# Fitting a minibinder to a staphylococcal acetyltransferase

How can a small protein cover a surface where oily side chains lie among charges and exposed backbone groups? The oily parts call for nonpolar cover, while polar groups cut off from water need new partners. This is the problem posed by a site on a GNAT family N-acetyltransferase from Staphylococcus. All structures and binding outcomes here are computed predictions, and none comes from an assay.

The target sequence is: MAIRKANSKELEEINRMVPDVFKSSITVDFDLSEASMRAMSKQLLQEGASYFIYSEDEVIQGFVLVDKKVDALEQKEYGFIYELYVLEAYRNQGIAEALIHFVNDYYKRHNVSEVRLNVYASNCAKNLYEKLGFRERNITMSIDI

The starting binder, with 63 residues and three helices, is: MDEDFLEGVRQFLESGKKIKDPEIRRDAVRVSERLLEAYKKGKVKEAMEEFFEVFFAVMSNNP

Folding the sequences together gives this model.
């Protein structure tokens, strides 16, 4: 039961899951072809992002997609989480928490002291991230007139 | 750049125009249009990073 960087076989397994992952995450209706959905993750990997997986009994139960970025204003590196997903059958078992703790420790060992992510205000995953120690950085507010 | 990727950006843009949540709609349209325009000019890196930040926040983030 180890969290580790996905190997090429595991990357292909995740890529096969991508359409189901996106469809199961529906809070909005987007109409993308499955080929285009898979191409999104592949392109991001080509740009240098990495998957880390939680695997038990040779079953991928969750994964996180991350990349290291530079804040132009502060000239400082930070980790960014693009995607955190736990397969539905394995939810509420602490896997998301384990993946986040791993990512934080991974970046800390690489002298990166901050990890960021984006979540829309309407997405209830925000509650999990706040429980795990994330704090809001910026809030954009709007009014229609 | 993969043709399936660029087609995906176009699909995200067209679907994004129809989204009820105005913040998601504005973001999806803005980042998609920016990336498509940047691709024509050969200056894609920042536009692509911003695109992916929005794309995955919208399409997948269910821990």
């Amino acid at each position: 039961m180890a969290i580790r960087k996905a190997n090429s076989k595991e990357l292909e397994e995740i890529n096969r899951m991508v359409p189901d992952v996106f469809k199961s995450s529906i809070t909005v209706d987007f109409d993308l072809s499955e080929a285009s959905m898979r191409a999104m993750s592949k392109q991001l990997l080509q740009e240098g992002a990495s998957y880390f997986i939680y695997s038990e009994d040779e079953v991928i139960q969750g994964f996180v997609l991350v990349d290291k970025k530079v804040d132009a204003l502060e000239q400082k590196e930070y980790g960014f989480i693009y995607e955190l997903y736990v397969l539905e059958a394995y939810r509420n078992q602490g896997i998301a928490e384990a993946l986040i703790h791993f990512v934080n420790d991974y970046y800390k060992r690489h002298n990166v002291s901050e990890v960021r992510l984006n979540v829309y205000a309407s997405n209830c995953a925000k509650n999990l991230y706040e429980k795990l120690g994330f704090r809001e950085r910026n809030i954009t507010m709007s009014i229609d007139i | 750049m993969d043709e399936d990727f660029l087609e995906g950006v176009r699909q995200f843009l067209e679907s994004g125009k129809k989204i009820k949540d105005p913040e998601i709609r504005r973001d999806a349209v803005r980042v998609s249009e920016r990336l498509l325009e940047a691709y024509k000019k050969g200056k894609v890196k920042e536009a692509m990073e911003e695109f992916f930040e929005v794309f995955f926040a919208v399409m997948s983030n269910n821990p």

Each variant is compared with the parent sequence, meaning the best design up to that point. Replacements are always in the binder.

## 1. S60G

What does removing a side chain at the end of helix 3, with S60G, do? The variant ranks about the same as the parent sequence. Serine rests against target F22 and E83 and hydrogen-bonds to the latter. Glycine gives up these contacts but forms a backbone-to-backbone hydrogen bond with target L84, which may be an even trade. The serine stays.

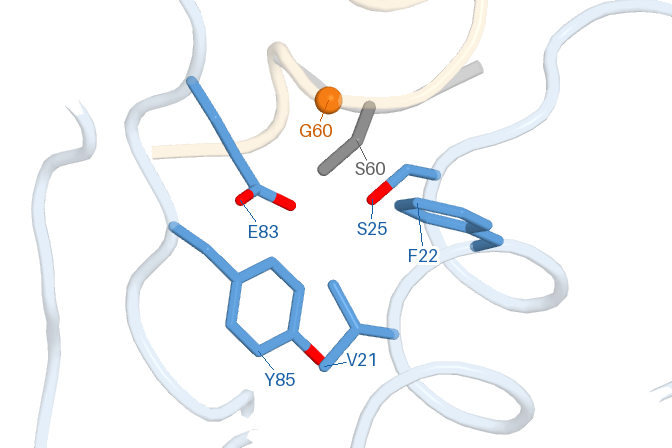
S60G near target F22, E83 and Y85, with the old side chain in gray, the new residue in orange and target residues in blue. Throughout, dashed lines are the polar contacts of just the one model drawn; the text counts only contacts that most of the models share.

## 2. D4E/F55Y

How does D4E/F55Y fare, lengthening an acid in helix 1 and adding a hydroxyl in helix 3? It ranks level with the parent sequence and is set aside. Glutamate keeps target A35 as a neighbor, reaches A39 and hydrogen-bonds to S36. Tyrosine meets target F22, L32 and M40 just as phenylalanine does, suggesting that the shared ring does the work there.

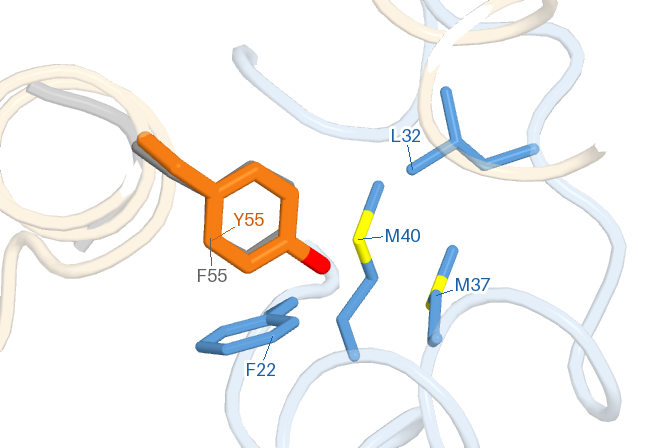
F55Y among target F22, L32, M37 and M40.

## 3. E53H/M59F

Does helix 3 respond to the two new rings of E53H/M59F? The ranking hardly moves, and neither replacement is kept. Histidine still lies against target F80 but lacks the glutamate's salt bridge to K69. Phenylalanine retains the methionine's contacts with target F22 and F30, adding I26 and a backbone hydrogen bond to S25. The loss and gain may cancel, or both may be small.

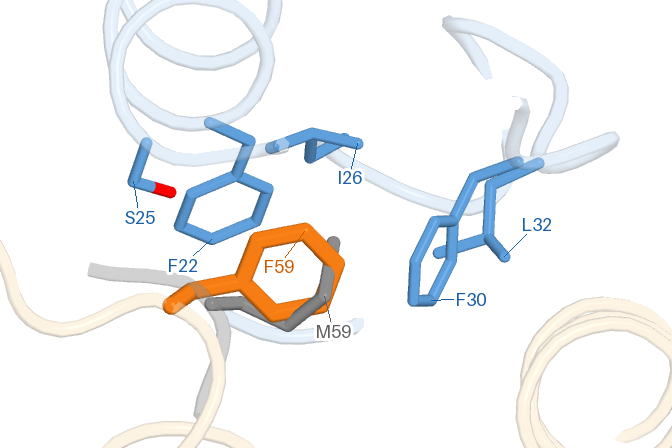
M59F beside target F22, S25, I26 and F30.

## 4. F5D/V58T

What happens when F5D/V58T makes helices 1 and 3 more polar? This variant ranks far worse and is dropped. Binder F5 covers target M40 and Q43, whereas aspartate touches only A39. Binder V58 contacts target F30 and Y120, and threonine keeps only Y120.

Each replacement withdraws cover from a nonpolar target side chain, a likely reason for the fall. Because they come together, their shares of the cost are unknown.

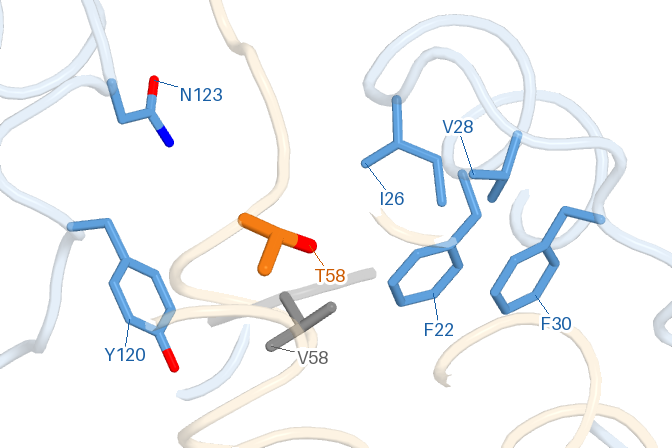
V58T near target V28, F30 and Y120.

## 5. D4E/P63A

What if the longer acid in helix 1 accompanies a smaller final residue, as in D4E/P63A? The rank is essentially unchanged, so the parent sequence stands. Glutamate again reaches target A39, this time without a hydrogen bond to S36. The proline nestles against target L84, A125 and L128, and alanine loses only A125. The proline ring appears dispensable.

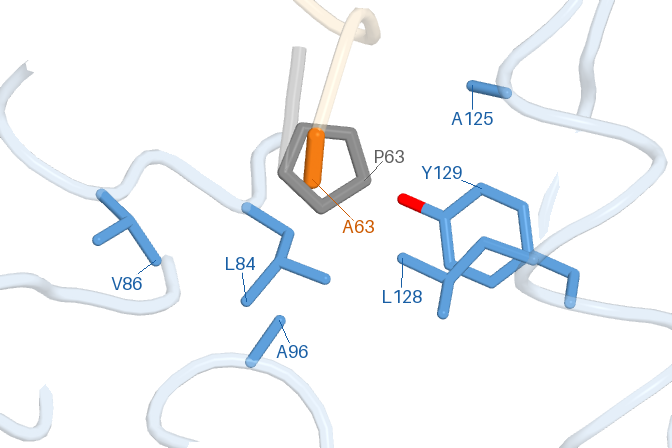
P63A beside target L84, A125 and L128.

## 6. A28L/P63V

How do the branched side chains of A28L/P63V, in helix 2 and at the chain's end, compare? They rank about even with the parent sequence and are not carried forward. Leucine makes full contact with target F30, which alanine only grazes. Valine keeps target L84 and L128 while exchanging A125 for V86 and A96. Added nonpolar contact does not automatically improve predicted binding.

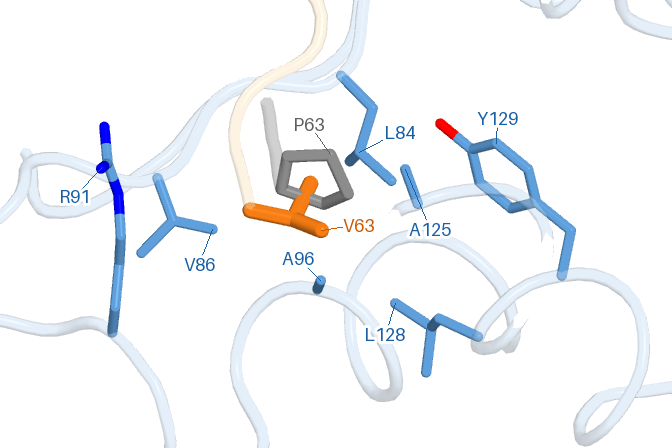
P63V among target L84, V86, A96 and L128.

## 7. F56R

What follows from putting a positive charge into helix 3 with F56R? The variant ranks worse, and phenylalanine stays. Its ring occupies a largely hydrophobic pocket formed by target F22, L44, L65, Y82 and E83. Arginine keeps target L44 and Y82, hydrogen-bonds to S41 and forms a salt bridge with E83, but loses F22 and L65.

Burying a charge means stripping away its water. The new polar bonds probably fail to repay both that cost and the lost packing.

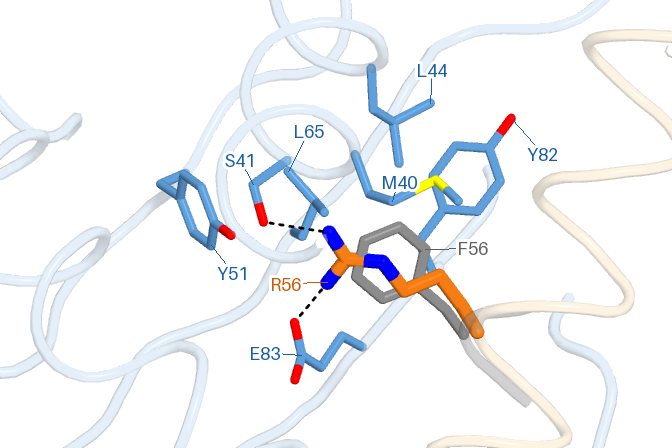
F56R among target S41, L44, L65, Y82 and E83.

## 8. I24F/P63M

Does the extra bulk of I24F/P63M, in helix 2 and the tail, matter? The pair ranks much like the parent sequence and is left behind. Phenylalanine keeps the isoleucine's contact with target Y120 and adds V28. Methionine leaves the proline's site on target L84, A125 and L128 and merely brushes N123. Either that site contributes little or the other replacement compensates.

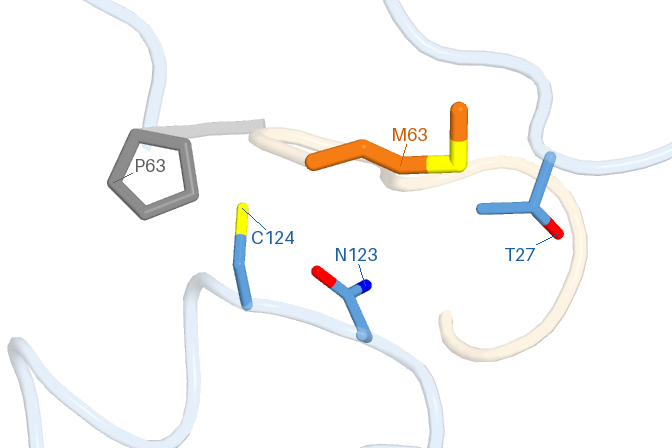
P63M near target T27, N123 and C124, with the old binder laid onto the new pose.

## 9. F56N/M59E

How does helix 3 do with an amide and an acid, through F56N/M59E? It ranks worse this way, so both are discarded. Of the pocket surrounding binder F56, asparagine touches only target Y82. Glutamate keeps the methionine's contact with target F22, loses F30 and sits near the negatively charged E83. An underfilled pocket and charge repulsion are both plausible causes, and this variant cannot separate them.

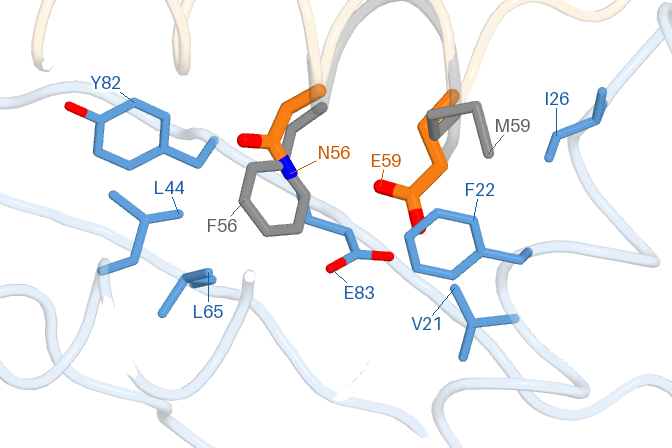
F56N/M59E near target F22, L44, L65, Y82 and E83.

## 10. F12L/I19V

What comes of trimming helix 1 and the following loop with F12L/I19V? The ranking holds steady, and the parent sequence remains. Leucine still touches target F30, and valine still spans V28 and F30, although binder M59 slips off that ring. These positions seem to accept smaller side chains that remain hydrophobic.

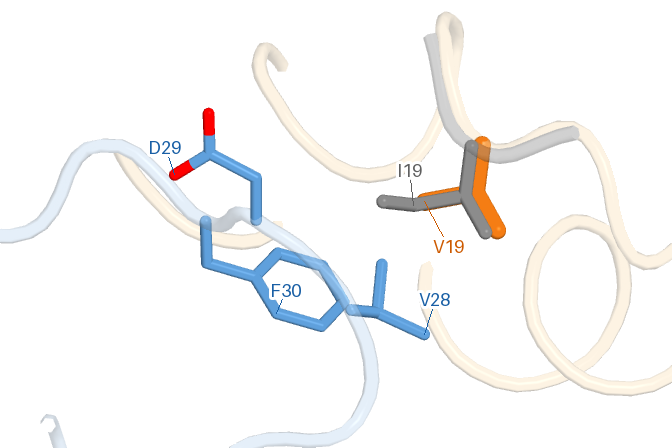
I19V beside target V28, D29 and F30.

## 11. G8Y/N62L

What about G8Y/N62L, which puts a ring in helix 1 and a leucine in the tail? It ranks roughly the same and is not adopted. In place of the glycine's backbone hydrogen bond to target S36, tyrosine lies across D31, S36, M37 and M40 and bonds to the D31 backbone. Where asparagine makes only glancing contact, leucine meets target S25 and F30, with backbone hydrogen bonding to S25.

The whole binder also shifts, taking its D4 away from target A35 and S36, and its Q11 off target L32. Those losses may offset the gains.

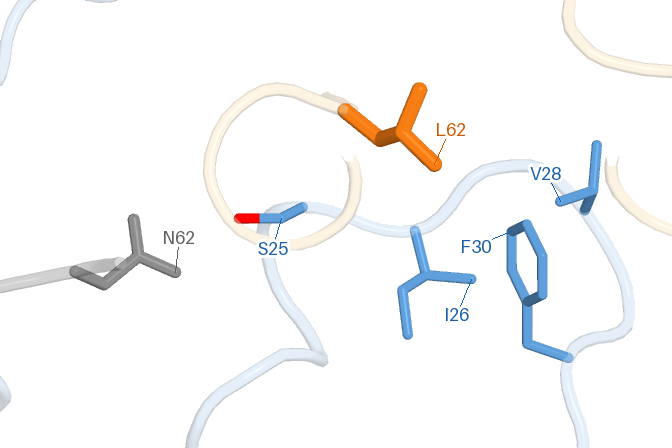
N62L near target S25, I26 and F30, with the old binder superimposed on the new pose.

## 12. D2S

Does D2S, in the binder's opening loop, make a difference? It ranks better and becomes the parent sequence. Aspartate and serine both only skim target A39 and Q43, so the local contacts do not explain the result. Binder I24 picks up target V28, but that also happens in variants whose rank does not move.

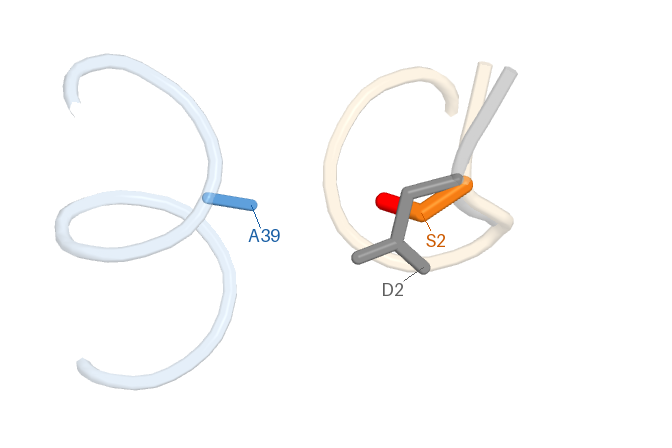
D2S near target A39.

## 13. E49M/F52L

What is the effect of E49M/F52L, on neighboring turns of helix 3? The variant ranks better, and both replacements join D2S in the parent sequence. Glutamate scarcely reaches target K69 and Y82, while methionine settles against E47. Leucine keeps the phenylalanine's contacts with target M40, Q43 and L44 and releases Y82.

Nearby, binder K45 gains a salt bridge to target E47, and farther off, binder D21 bonds to target S122, while some packing is lost elsewhere. Removing an acid may ease the helix's approach to target E47, but neither replacement is tested alone.

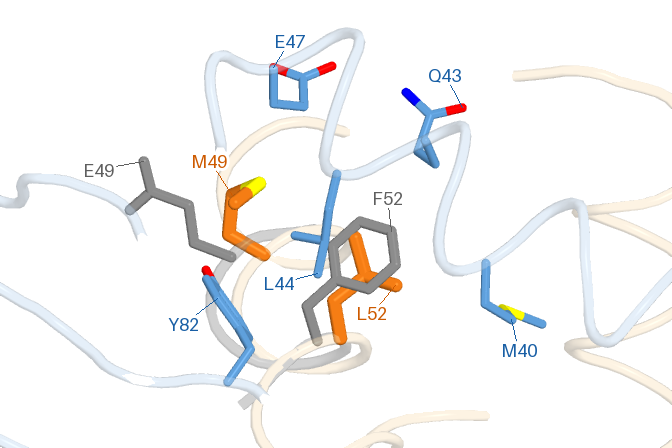
E49M/F52L beside target M40, Q43, L44, E47 and Y82.

## 14. V44T/S60G

How does V44T/S60G, toward opposite ends of helix 3, turn out? It ranks better, and the pair is carried forward. Neither valine nor threonine at position 44 has a lasting contact with the target. Glycine again exchanges the serine's hydrogen bond to target E83 for a backbone bond with L84. Binder I24 and A28 now meet target F30, and binder N61 bonds to the backbone of target N118.

S60G alone makes no clear difference in variant 1, so the gain may depend on V44T, the combination or the changed parent sequence.

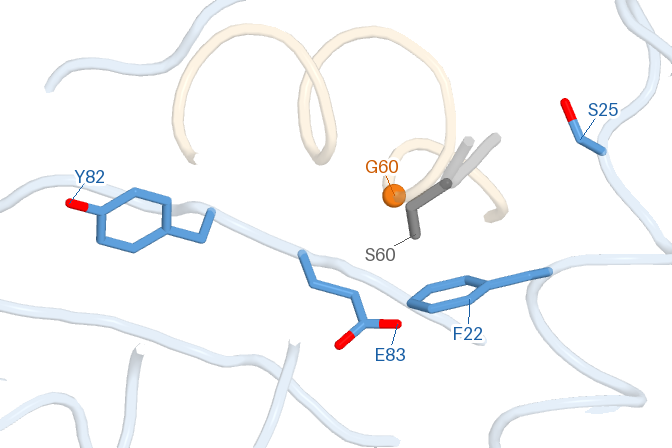
S60G near target F22, S25, Y82 and E83.

## 15. A28Y

What does a large aromatic side chain do in helix 2, with A28Y? The result ranks worse, so alanine remains. Both residues touch target F30, but with tyrosine present, binder I24 and V58 lose that ring, and binder D21 loses its bond to target S122. Tyrosine may crowd out its neighbors. Leucine is tolerated here in variant 6, on an earlier parent sequence, so there seems to be some limited room.

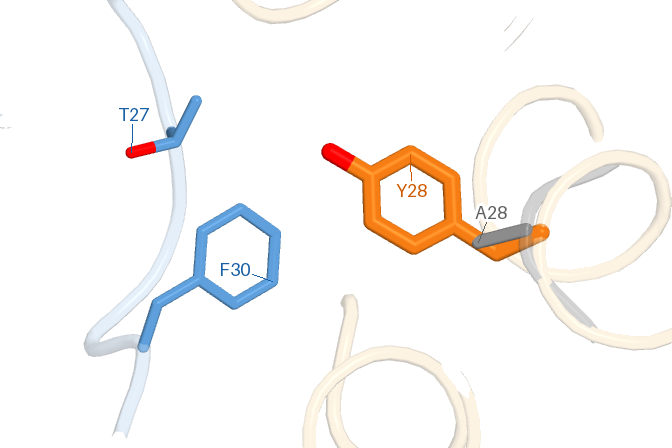
A28Y beside target T27 and F30.

## 16. Q11K

How does Q11K, trading an amide for a charge in helix 1, compare? It ranks on a par with the parent sequence and is not kept. Glutamine touches target L32 and hydrogen-bonds to S36 and the S33 backbone. Lysine loses these bonds but lies along target D31 and L32. Hydrogen bonds at a protein's surface compete with water, which may be why these appear replaceable.

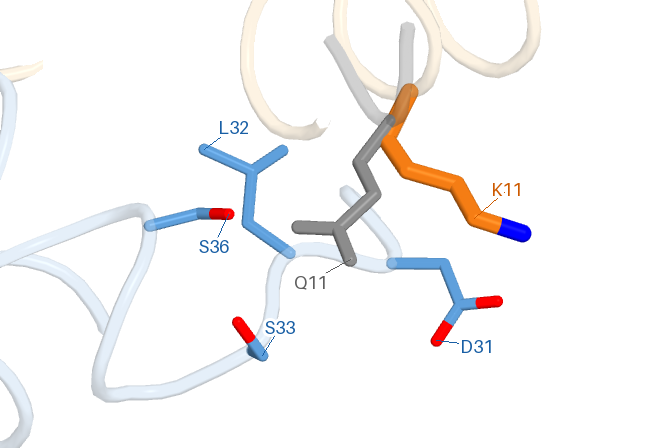
Q11K near target D31, L32, S33 and S36.

## What this target asks of a binder

The best design is variant 14, which carries D2S/V44T/E49M/F52L/S60G. It ranks far better than the start, and its interface is predicted with confidence.

Its sequence is: MSEDFLEGVRQFLESGKKIKDPEIRRDAVRVSERLLEAYKKGKTKEAMMEFLEVFFAVMGNNP

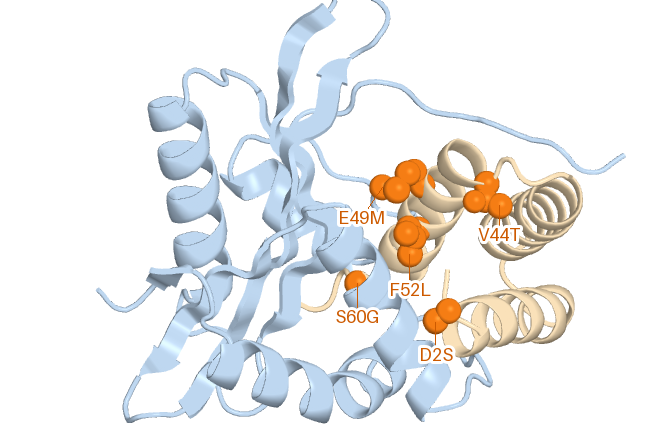
The whole final complex, with the target in pale blue, the binder in pale orange and side chains that differ from the start as orange spheres.

The predictions favor a hydrophobic face centered on binder helix 3. The clearest case is binder F56, whose ring fills the pocket around target F22, L44, L65 and Y82. Binder F5, F51, L52 and F55 cover target M40, while binder F12, I19, I24, A28, V58 and M59 surround target F30. Nonpolar side chains suit both patches, with some freedom of size at binder positions 12, 19, 24, 52 and 59.

Around this core, the predictions favor serine at binder position 2, methionine at 49 paired with leucine at 52, and threonine at 44 paired with glycine at 60. The binder's G60 and N62 make backbone hydrogen bonds to the target strand around L84, and its last position accepts several side chains.

The predictions argue against a charge at binder position 56 and tyrosine at 28. They also disfavor the polar pairs tried at 5 and 58 and at 56 and 59. Above all, they favor keeping the target's oily patches covered without crowding the binder side chains that share them.